Interviewer: What makes this surface a hard one to bind?

Designer: Its chemistry is mixed. Tryptophans offer broad greasy faces, but arginines and acids sit close by, and stretches of exposed backbone want hydrogen-bond partners. A small binder has to bury hydrophobic side chains without leaving the charged and polar groups unanswered.

Interviewer: The target is a flavin reductase like domain-containing protein from Bacteria, and the binder is an 85-residue miniprotein.

Target sequence: MSFQEIDLLKEDMNPFQKIGEEWFLITAGDEDGYNMMTASWGFLGVIWGKNTAISVVRPQRYTKQFVDKEEYFTMSFFGTERRDALAFCGSKSGRDYDKAKETGLTPMFLDETVSFEEAELVLVCKKVYVDEIKKQNFLDMMIPDTSYPNQDYHTVYVGEIVKAYRKG

Starting binder sequence: SKLAEKLKELLSPEEFEEMKKDFFNFLQNTLDFPKTYLKKEEVLKMSPEELAKLMEGFDPIDVKIFLKSFEKKQGKSYEELIKEF

Structure prediction before any mutation:
């Protein structure tokens, strides 16, 4: 099956299911070097008149340097078929492993970025805003107490979804 | 493993049970680890050998972060565990 470009306005998808239950790989880089990691936190929405995705990355993640360097990142979704691969990519670091090789994922290089041939849905995101979550901005202190006990606040990457692909 | 032996030597039974609870919460709430893959009941039933193997399966940076947080909560040094990572 091949990827077909899709119109997100016509897609019937539940972001809570796609992100929170099925998970995704956030990926950045090119043929000279790329990295990815599994995430189960994120957002799909509309802001500034643009279809947008938000991904968050902690400062210690190896993938962060790739997302910081590149203009684009991808969000790649696999349904439930690749749960072992996503578990590996979420628990191991690309510093120590070639995660695509270890999991049987095949890098698929696009004009400005990279995803994987095994994905069922790919969102190509152009970064348009970057910020760091700040402790003083929380209105519910249980959240940073739970999610940031080591003060490793996420960097927030807001990307315009410039292309979306689904296997046909 | 060496980590499993240290878990048995350095933690009381009560501290070990607390470590399993805290490590599960760390994986679920701190690490962005996919919640639906790792079940709470599975972690809470682990032996020291199983918990050591689970911990060794993660990025050492993340496990060190967890252990330092656990030190602070318990008010006790676990430097010998942290050195394994």
């Amino acid at each position: 099956m091949s990827f077909q470009e899709i119109d997100l306005l016509k897609e019937d998808m539940n972001p809570f299911q796609k992100i929170g239950e099925e998970w995704f790989l956030i990926t950045a880089g090119d043929e000279d070097g790329y990295n990815m990691m599994t995430a189960s936190w994120g957002f799909l929405g509309v802001i500034w008149g643009k279809n947008t995705a938000i991904s968050v990355v902690r400062p210690q993640r190896y993938t962060k340097q790739f997302v910081d360097k590149e203009e684009y990142f991808t969000m790649s979704f696999f349904g439930t078929e690749r749960r072992d691969a996503l578990a590996f990519c979420g628990s191991k670091s690309g510093r120590d492993y070639d995660k695509a090789k270890e999991t049987g994922l095949t890098p698929m290089f696009l004009d400005e970025t990279v995803s994987f041939e095994e994905a069922e849905l790919v969102l190509v995101c152009k970064k348009v805003y970057v910020d760091e979550i700040k402790k003083q901005n929380f209105l519910d202190m249980m959240i940073p107490d739970t999610s940031y006990p080591n003060q490793d606040y996420h960097t927030v990457y807001v990307g315009e979804i410039v292309k979306a692909y689904r296997k046909g | 493993s060496k980590l499993a032996e240290k878990l048995k030597e350095l933690l009381s039974p009560e501290e070990f049970e607390e470590m399993k609870k805290d490590f599960f919460n760390f994986l679920q709430n701190t690490l962005d680890f996919p919640k639906t893959y790792l079940k709470k009941e599975e972690v809470l039933k682990m032996s020291p050998e199983e918990l050591a193997k689970l911990m060794e399966g993660f990025d050492p940076i993340d496990v060190k972060i967890f252990l330092k947080s656990f030190e602070k909560k318990q008010g006790k040094s676990y430097e010998e565990l942290i050195k394994e990572f």

Designer: Every structure and every binding effect we discuss is computed, not measured. In the starting model, the binder's helix 2 and the loop after it lie along the target's Trp23, Trp41, Arg58 and Thr146. A second region, from the end of helix 4 into helix 5, meets the target's Arg61, Ser91 and Lys92.

Interviewer: Start with a double mutant, P34I with F58T. Both residues sit in binder loops, Pro34 against the target's Trp23 and Thr38, Phe58 against its Ser91.

Designer: It is predicted to bind much more weakly, so the starting design remains the incumbent. The model cannot place either new side chain reliably, so there are no new contacts to compare. Threonine is smaller and more polar than phenylalanine, which may cost greasy contact at 58, but the pair doesn't show which mutation does the harm.

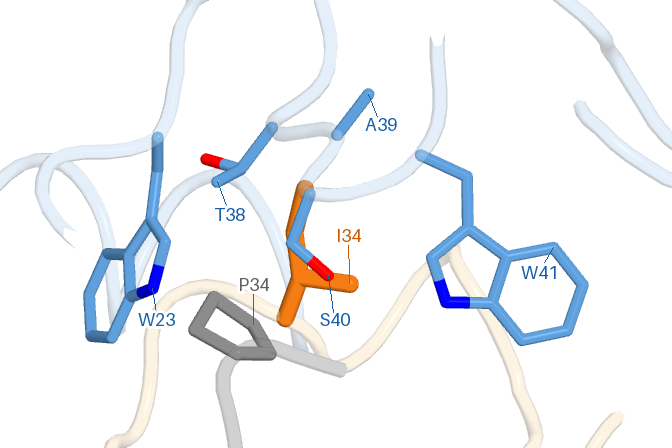
Close-up of P34I laid onto the earlier design's pose, with the old side chain in gray, the new one in orange and target residues, including Trp23, Thr38 and Trp41, in blue. Here and below, any dashes link polar atoms that lie close in one sampled model; the description keeps to bonds found in a majority of the models.

Interviewer: Next, T30V alone. Thr30 is in helix 2, touching the target's Pro149, and its side chain hydrogen-bonds to the backbone of Thr146.

Designer: Predicted affinity is higher, and T30V joins the incumbent. Val30 gives up the bond to Thr146 but keeps its own backbone hydrogen bond to Arg58 and its contact with Pro149. The likely reason is that a compact, greasy side chain suits the proline better than a polar one.

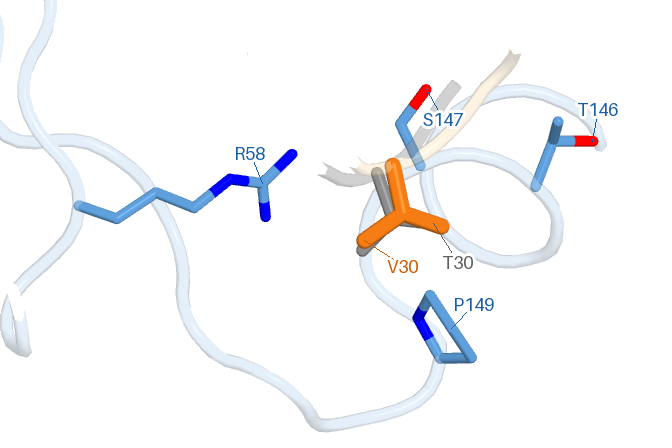
Close-up of T30V, with the target's Arg58, Thr146, Ser147 and Pro149.

Interviewer: Then T36N together with D62R. In the incumbent's model, Thr36, in the loop after helix 2, has no steady target contact, while Asp62, in helix 5, forms a salt bridge with the target's Arg61.

Designer: The double mutant is a better predicted binder, and both mutations are carried forward. Asn36 packs on the target's Trp23 and hydrogen-bonds with Trp23 and Glu21, including Glu21's backbone. Arg62 swaps the salt bridge for a like charge near Arg61, though it also packs there and its side chain bonds to the backbone of Gly90. I'd infer that asparagine's polar amide helps at 36, but the pair can't prove it.

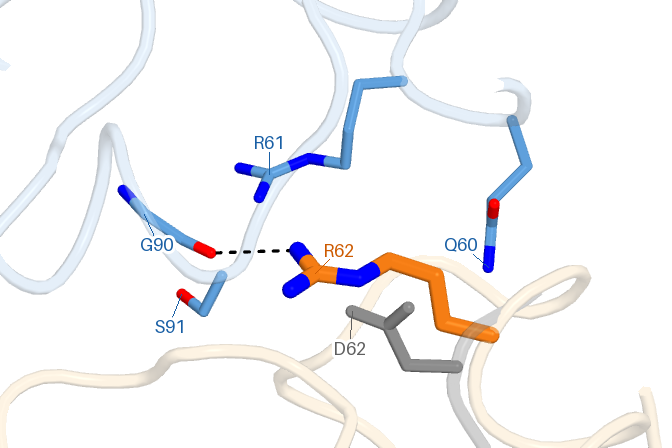
Close-up of D62R, with the target's Gln60, Arg61, Gly90 and Ser91.

Interviewer: Back to Pro34, now resting on the target's Trp23 and Ser40. The mutation is P34R, by itself.

Designer: It is predicted to be very harmful, and the incumbent keeps its proline. The arginine has no dependable place in the model. A long, charged side chain probably fits poorly where a small, nonpolar one sat against tryptophan. Here there is no second mutation to share the blame.

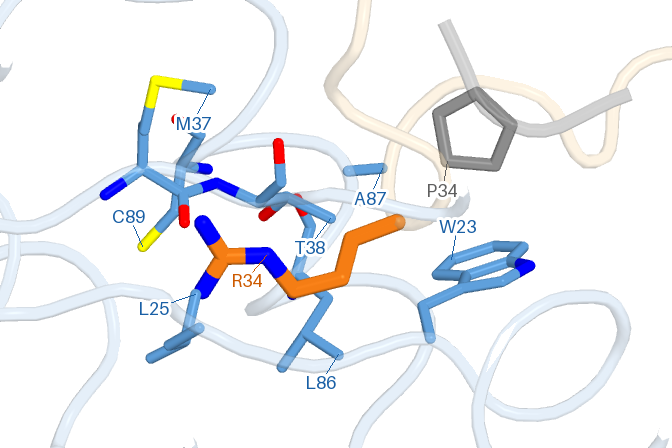
Close-up of P34R laid onto the earlier design's pose, near the target's Trp23, Thr38, Leu86 and Ala87.

Interviewer: G57E and S69N come as a pair. Gly57, in helix 4, makes backbone hydrogen bonds to the target's Ser91 and Lys92; Ser69, in helix 5, is only just within reach of Asn150.

Designer: This mutant is expected to enhance affinity, so both mutations stay. Residue 57 keeps its backbone bonds, and Asn69 gains a hydrogen bond to the target's Asn150. A longer polar side chain may simply reach what serine could not. Glu57's side chain shows no contact of its own, and the two contributions can't be separated.

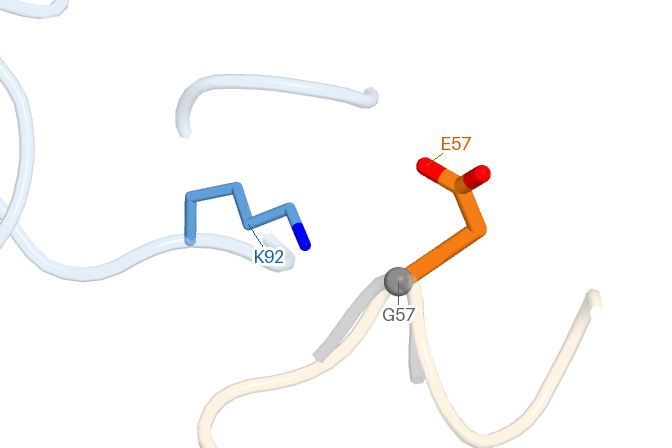
Close-up of G57E, beside the target's Lys92.

Interviewer: What about I65K? Ile65 is in helix 5, packed on the target's Asn150.

Designer: Predicted affinity is far lower, and the mutation is dropped. Lys65 keeps only a trace of the Asn150 contact. Elsewhere, the binder's Asp59 loses its backbone bond with the target's Ser91 and its salt bridge with Arg95. A charged side chain is probably a poor stand-in for a greasy one here, and this mutation is tested alone.

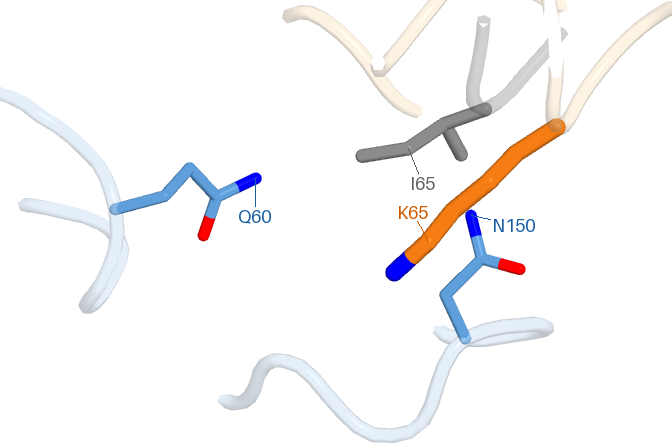
Close-up of I65K, with the target's Gln60 and Asn150.

Interviewer: Q28M is another single mutation, in helix 2, where Gln28 lies at the margin of the target's Trp41.

Designer: It is predicted to be harmless but no improvement, so Gln28 stays. Methionine has the same marginal contact with Trp41 as glutamine. With so little touching the target, a change of polarity probably has little to act on.

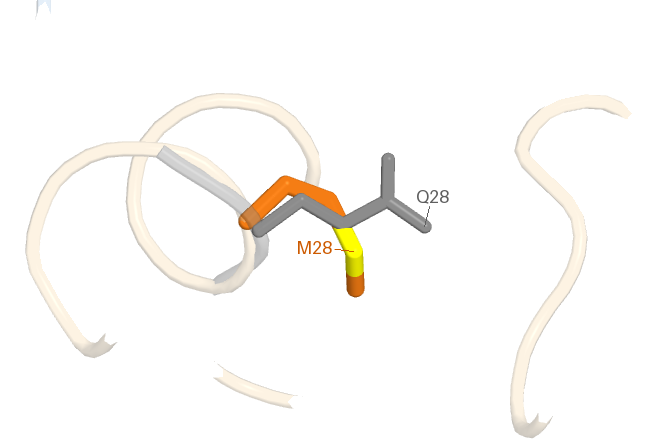
Close-up of Q28M, where no target residue is close enough to be drawn.

Interviewer: Now two neighbors in the loop after helix 2: N36F and Y37R. Asn36 bonds with the target's Glu21 and Trp23; Tyr37 packs on Trp23, Arg83 and Ala87 and hydrogen-bonds to Asp84.

Designer: The pair is a much poorer predicted binder, and neither mutation is kept. Neither new side chain settles into a trustworthy position. Phenylalanine cannot replace asparagine's side-chain hydrogen bonds, and arginine brings positive charge close to the target's Arg83. Either could be at fault.

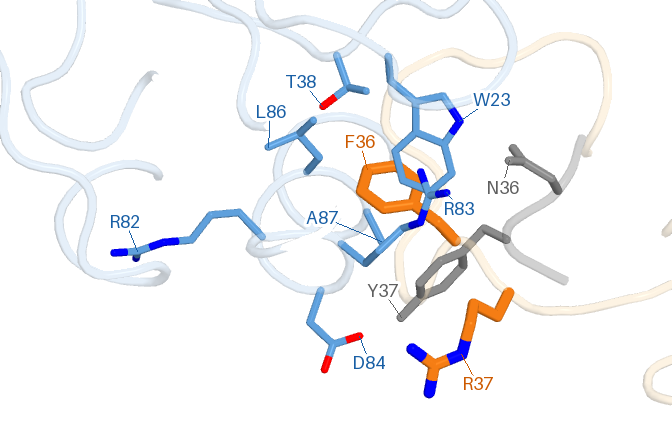
Close-up of Y37R and N36F laid onto the earlier design's pose, near the target's Trp23, Arg83, Asp84 and Ala87.

Interviewer: N29D and D32L fall where helix 2 runs into the loop. Asn29 makes backbone bonds to the target's Arg58 and Ser147 and packs on Thr146. Asp32 has a salt bridge with Arg58, a hydrogen bond to His154, and packing on Trp41.

Designer: Together they are expected to reduce affinity sharply, so the incumbent is unchanged. The model gives no reliable placement for either. Leucine has no charge with which to answer Arg58, which is a plausible part of the loss, but N29D may contribute too.

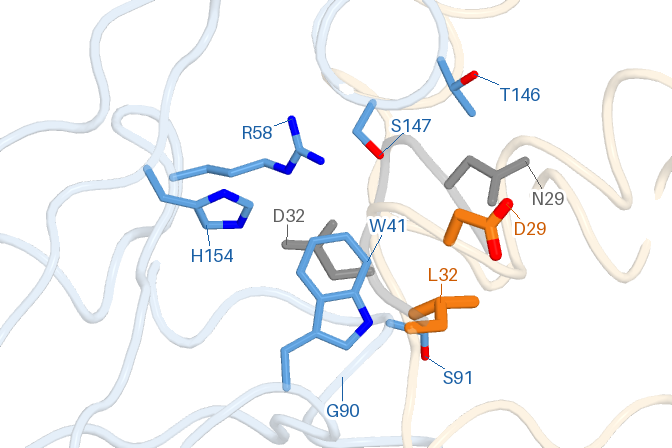
Close-up of D32L and N29D laid onto the earlier design's pose, near the target's Trp41, Arg58, Ser147 and His154.

Interviewer: K35R comes with L81I. Lys35 is in the same loop and Leu81 in helix 6, and neither has a steady target contact in the incumbent's model.

Designer: There is no real change in predicted affinity, so neither mutation is adopted. Arg35 forms a salt bridge with the target's Glu21, but Tyr37 loses its contacts with Arg83 and Asp84. The gain and the loss may offset each other. Ile81 touches nothing, just like the leucine.

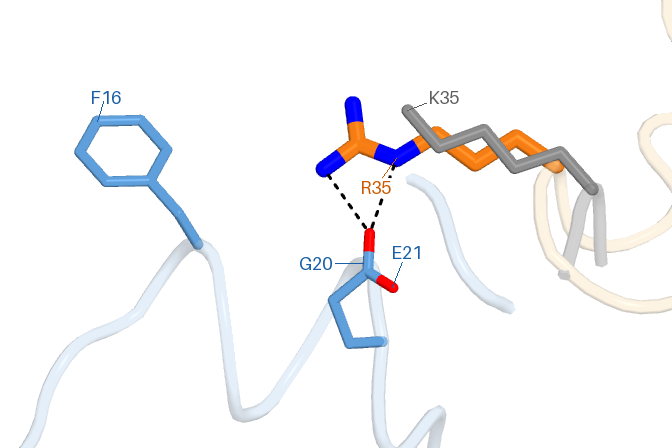
Close-up of K35R, with the target's Phe16, Gly20 and Glu21.

Interviewer: Next is a triple mutant: E18Q, I61E and R62D. Residue 18 is in helix 2, away from the target; 61 and 62 are in helix 5, near the target's Arg95 and Arg61.

Designer: It is predicted to bind more tightly, and all three mutations enter the incumbent. R62D restores the starting residue, so a salt bridge with Arg61 replaces the like-charge pairing. Gln18 and Glu61 make no steady contact, and Asp59 loses its salt bridge with Arg95. Opposite charge at 62 is a sensible explanation, though not an isolated one.

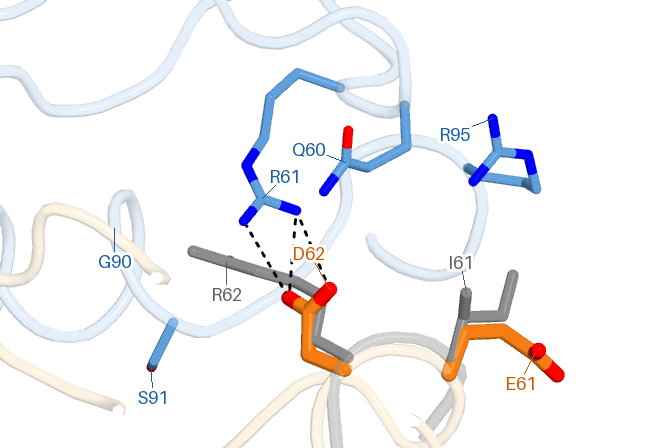
Close-up of R62D and I61E, with the target's Gln60, Arg61, Gly90 and Arg95.

Interviewer: V30L and E57I both put larger greasy side chains into helices, at positions whose backbones bond to the target.

Designer: The double mutant is predicted to bind much more weakly, so Val30 and Glu57 remain. Leu30 still packs on the target's Pro149 but loses the backbone bond to Arg58. Ile57 keeps its backbone bonds to Ser91 and Lys92. Further off, Asn29 loses its bond to Ser147, and Tyr37 its contacts with Arg83 and Asp84. Leucine's extra bulk may disturb the fit, but E57I is not cleared.

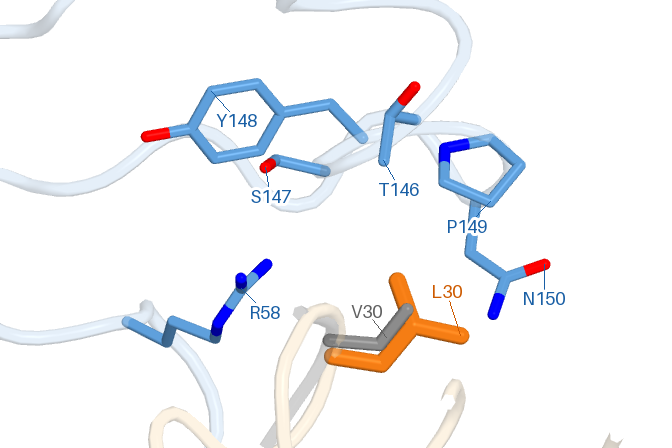
Close-up of V30L, with the target's Arg58, Thr146, Ser147 and Pro149.

Interviewer: Then N36G with N69M, which remove two asparagines that hydrogen-bond to the target.

Designer: Predicted affinity drops a long way, and both asparagines stay. Gly36 loses the bonds to Glu21 and Trp23 and only grazes Arg83. Met69 trades its bond with Asn150 for packing on Pro149. The missing polar groups are the likeliest cause, without telling us which position matters more.

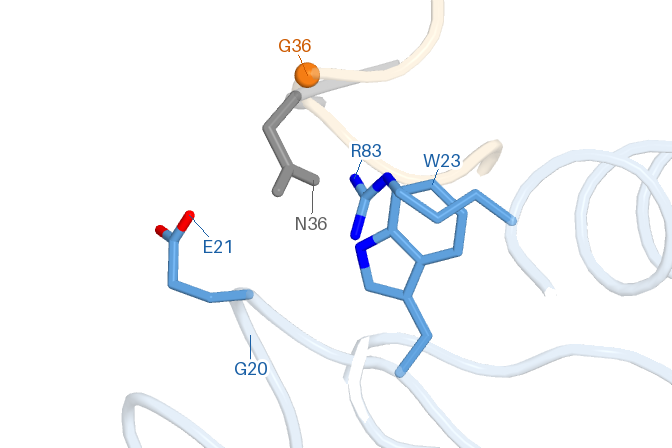
Close-up of N36G, with the target's Gly20, Glu21, Trp23 and Arg83.

Interviewer: K35E is paired with E56P. In the current incumbent's model, Lys35 does form a salt bridge with the target's Glu21, and Glu56, in helix 4, makes a backbone bond to Lys92.

Designer: The pair is predicted to be very harmful, and it is not carried forward. Neither replacement has a position worth trusting. Glu35 would set negative charge against the target's Glu21, a likely penalty. Proline in a helix is also a risk, so the loss can't be assigned to one mutation.

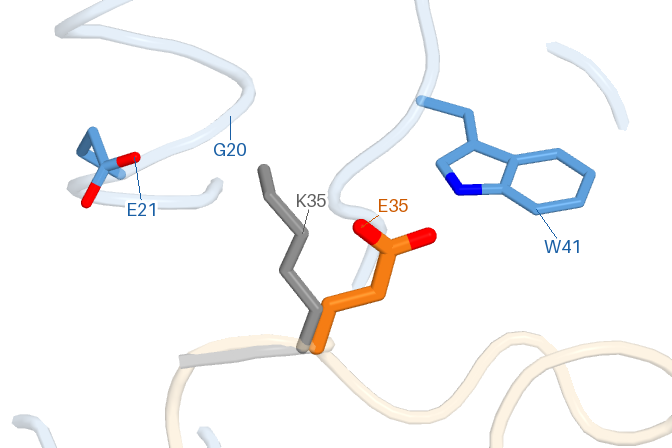
Close-up of K35E, with the target's Gly20, Glu21 and Trp41.

Interviewer: V30N and N36S return to two positions we've already met, one facing the target's Pro149, the other its Glu21 and Trp23.

Designer: This is a far poorer predicted binder than the incumbent, which keeps Val30 and Asn36. No dependable contacts can be read for the new residues. Asn30 puts a polar group where a greasy one met proline, and that may hurt; Ser36, shorter than asparagine, may share the responsibility.

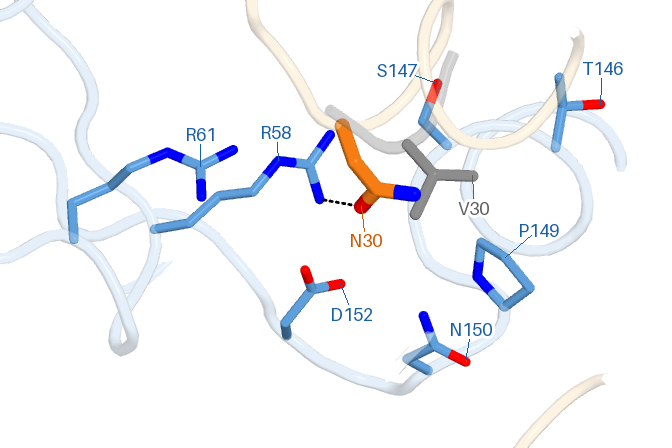
Close-up of V30N, with the target's Arg58, Thr146, Ser147 and Pro149.

Interviewer: Another triple mutant: N29M, D32E and E57D. Two of these keep the acidic charge and change only the side chain's length.

Designer: It is expected to reduce affinity greatly, and all three are rejected. Yet the contacts look almost intact. Met29 keeps its backbone bonds and its packing on Thr146, Glu32 still pairs with Arg58 and bonds to His154, and Asp57 keeps its backbone bonds. These contacts don't explain the result, and nothing singles out one mutation.

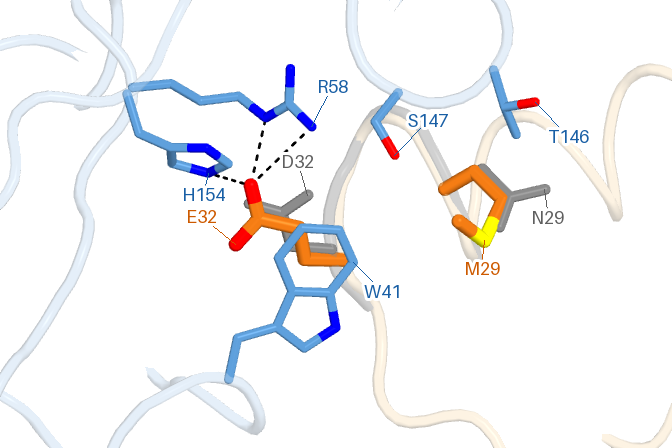
Close-up of D32E and N29M, with the target's Trp41, Arg58, Thr146 and His154.

Interviewer: And Y37R with F58N? Tyr37 lies against the target's Trp23, Arg83 and Ala87, Phe58 against its Ser91.

Designer: Predicted affinity is again much lower, and the incumbent stands. Neither new residue can be placed with confidence. Both mutations remove an aromatic ring from the interface, a reasonable cause, but their effects remain entangled.

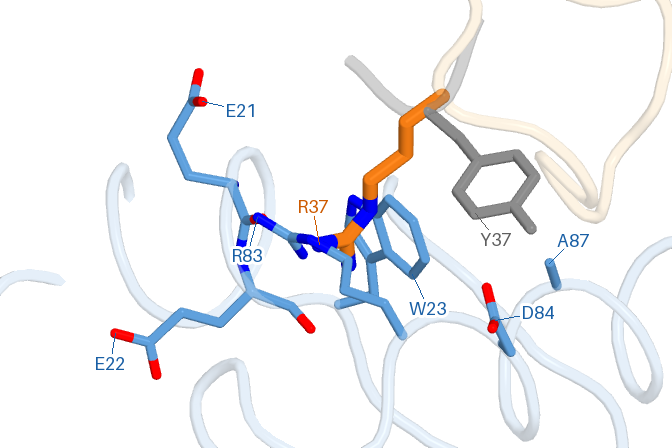
Close-up of Y37R laid onto the earlier design's pose, near the target's Glu21, Trp23, Arg83 and Asp84.

Interviewer: So which design ends up as the overall best?

Designer: The one that came out of the E18Q, I61E and R62D mutant. Relative to the start, it carries E18Q, T30V, T36N, G57E, I61E and S69N, with Asp62 back in place. It is predicted to bind far more tightly than the starting design.

Final binder sequence: SKLAEKLKELLSPEEFEQMKKDFFNFLQNVLDFPKNYLKKEEVLKMSPEELAKLMEEFDPEDVKIFLKNFEKKQGKSYEELIKEF

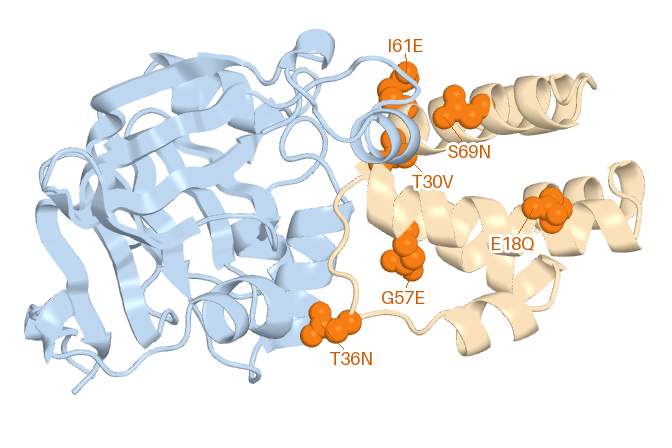
The whole final complex, with the target in pale blue, the binder in pale orange and the side chains that differ from the start as orange spheres.

Interviewer: What, then, does this target want from a binder?

Designer: The predictions favor a compact, greasy residue at 30, facing the target's Pro149: valine improves on threonine by itself, while leucine and asparagine appear only in losing combinations. They favor proline at 34, by Trp23. Arginine alone is predicted to be very harmful there, and isoleucine does badly in company. Ile65 is also best left greasy, since lysine alone is costly.

Other lessons are less certain because mutations came together. Asparagine at 36 looks well matched to Glu21 and Trp23; phenylalanine, glycine and serine all occur in losing mutants. Aromatic residues seem to belong at 37 and 58. Asp32 suits Arg58, but charge alone isn't enough, as the mutant with glutamate there also fails. Keep Asn29 beside it.

At 35, a positive residue can pair with Glu21, and glutamate is best avoided. At 62, aspartate pairs with Arg61, though arginine also appeared in a winning mutant. Asn69 can reach Asn150, and Glu57 sits in the best design, though its side chain's role is unclear. Above all, the predictions favor protecting the backbone bonds to Arg58, Ser147, Ser91 and Lys92, while remembering that intact contacts don't guarantee a good predicted binder.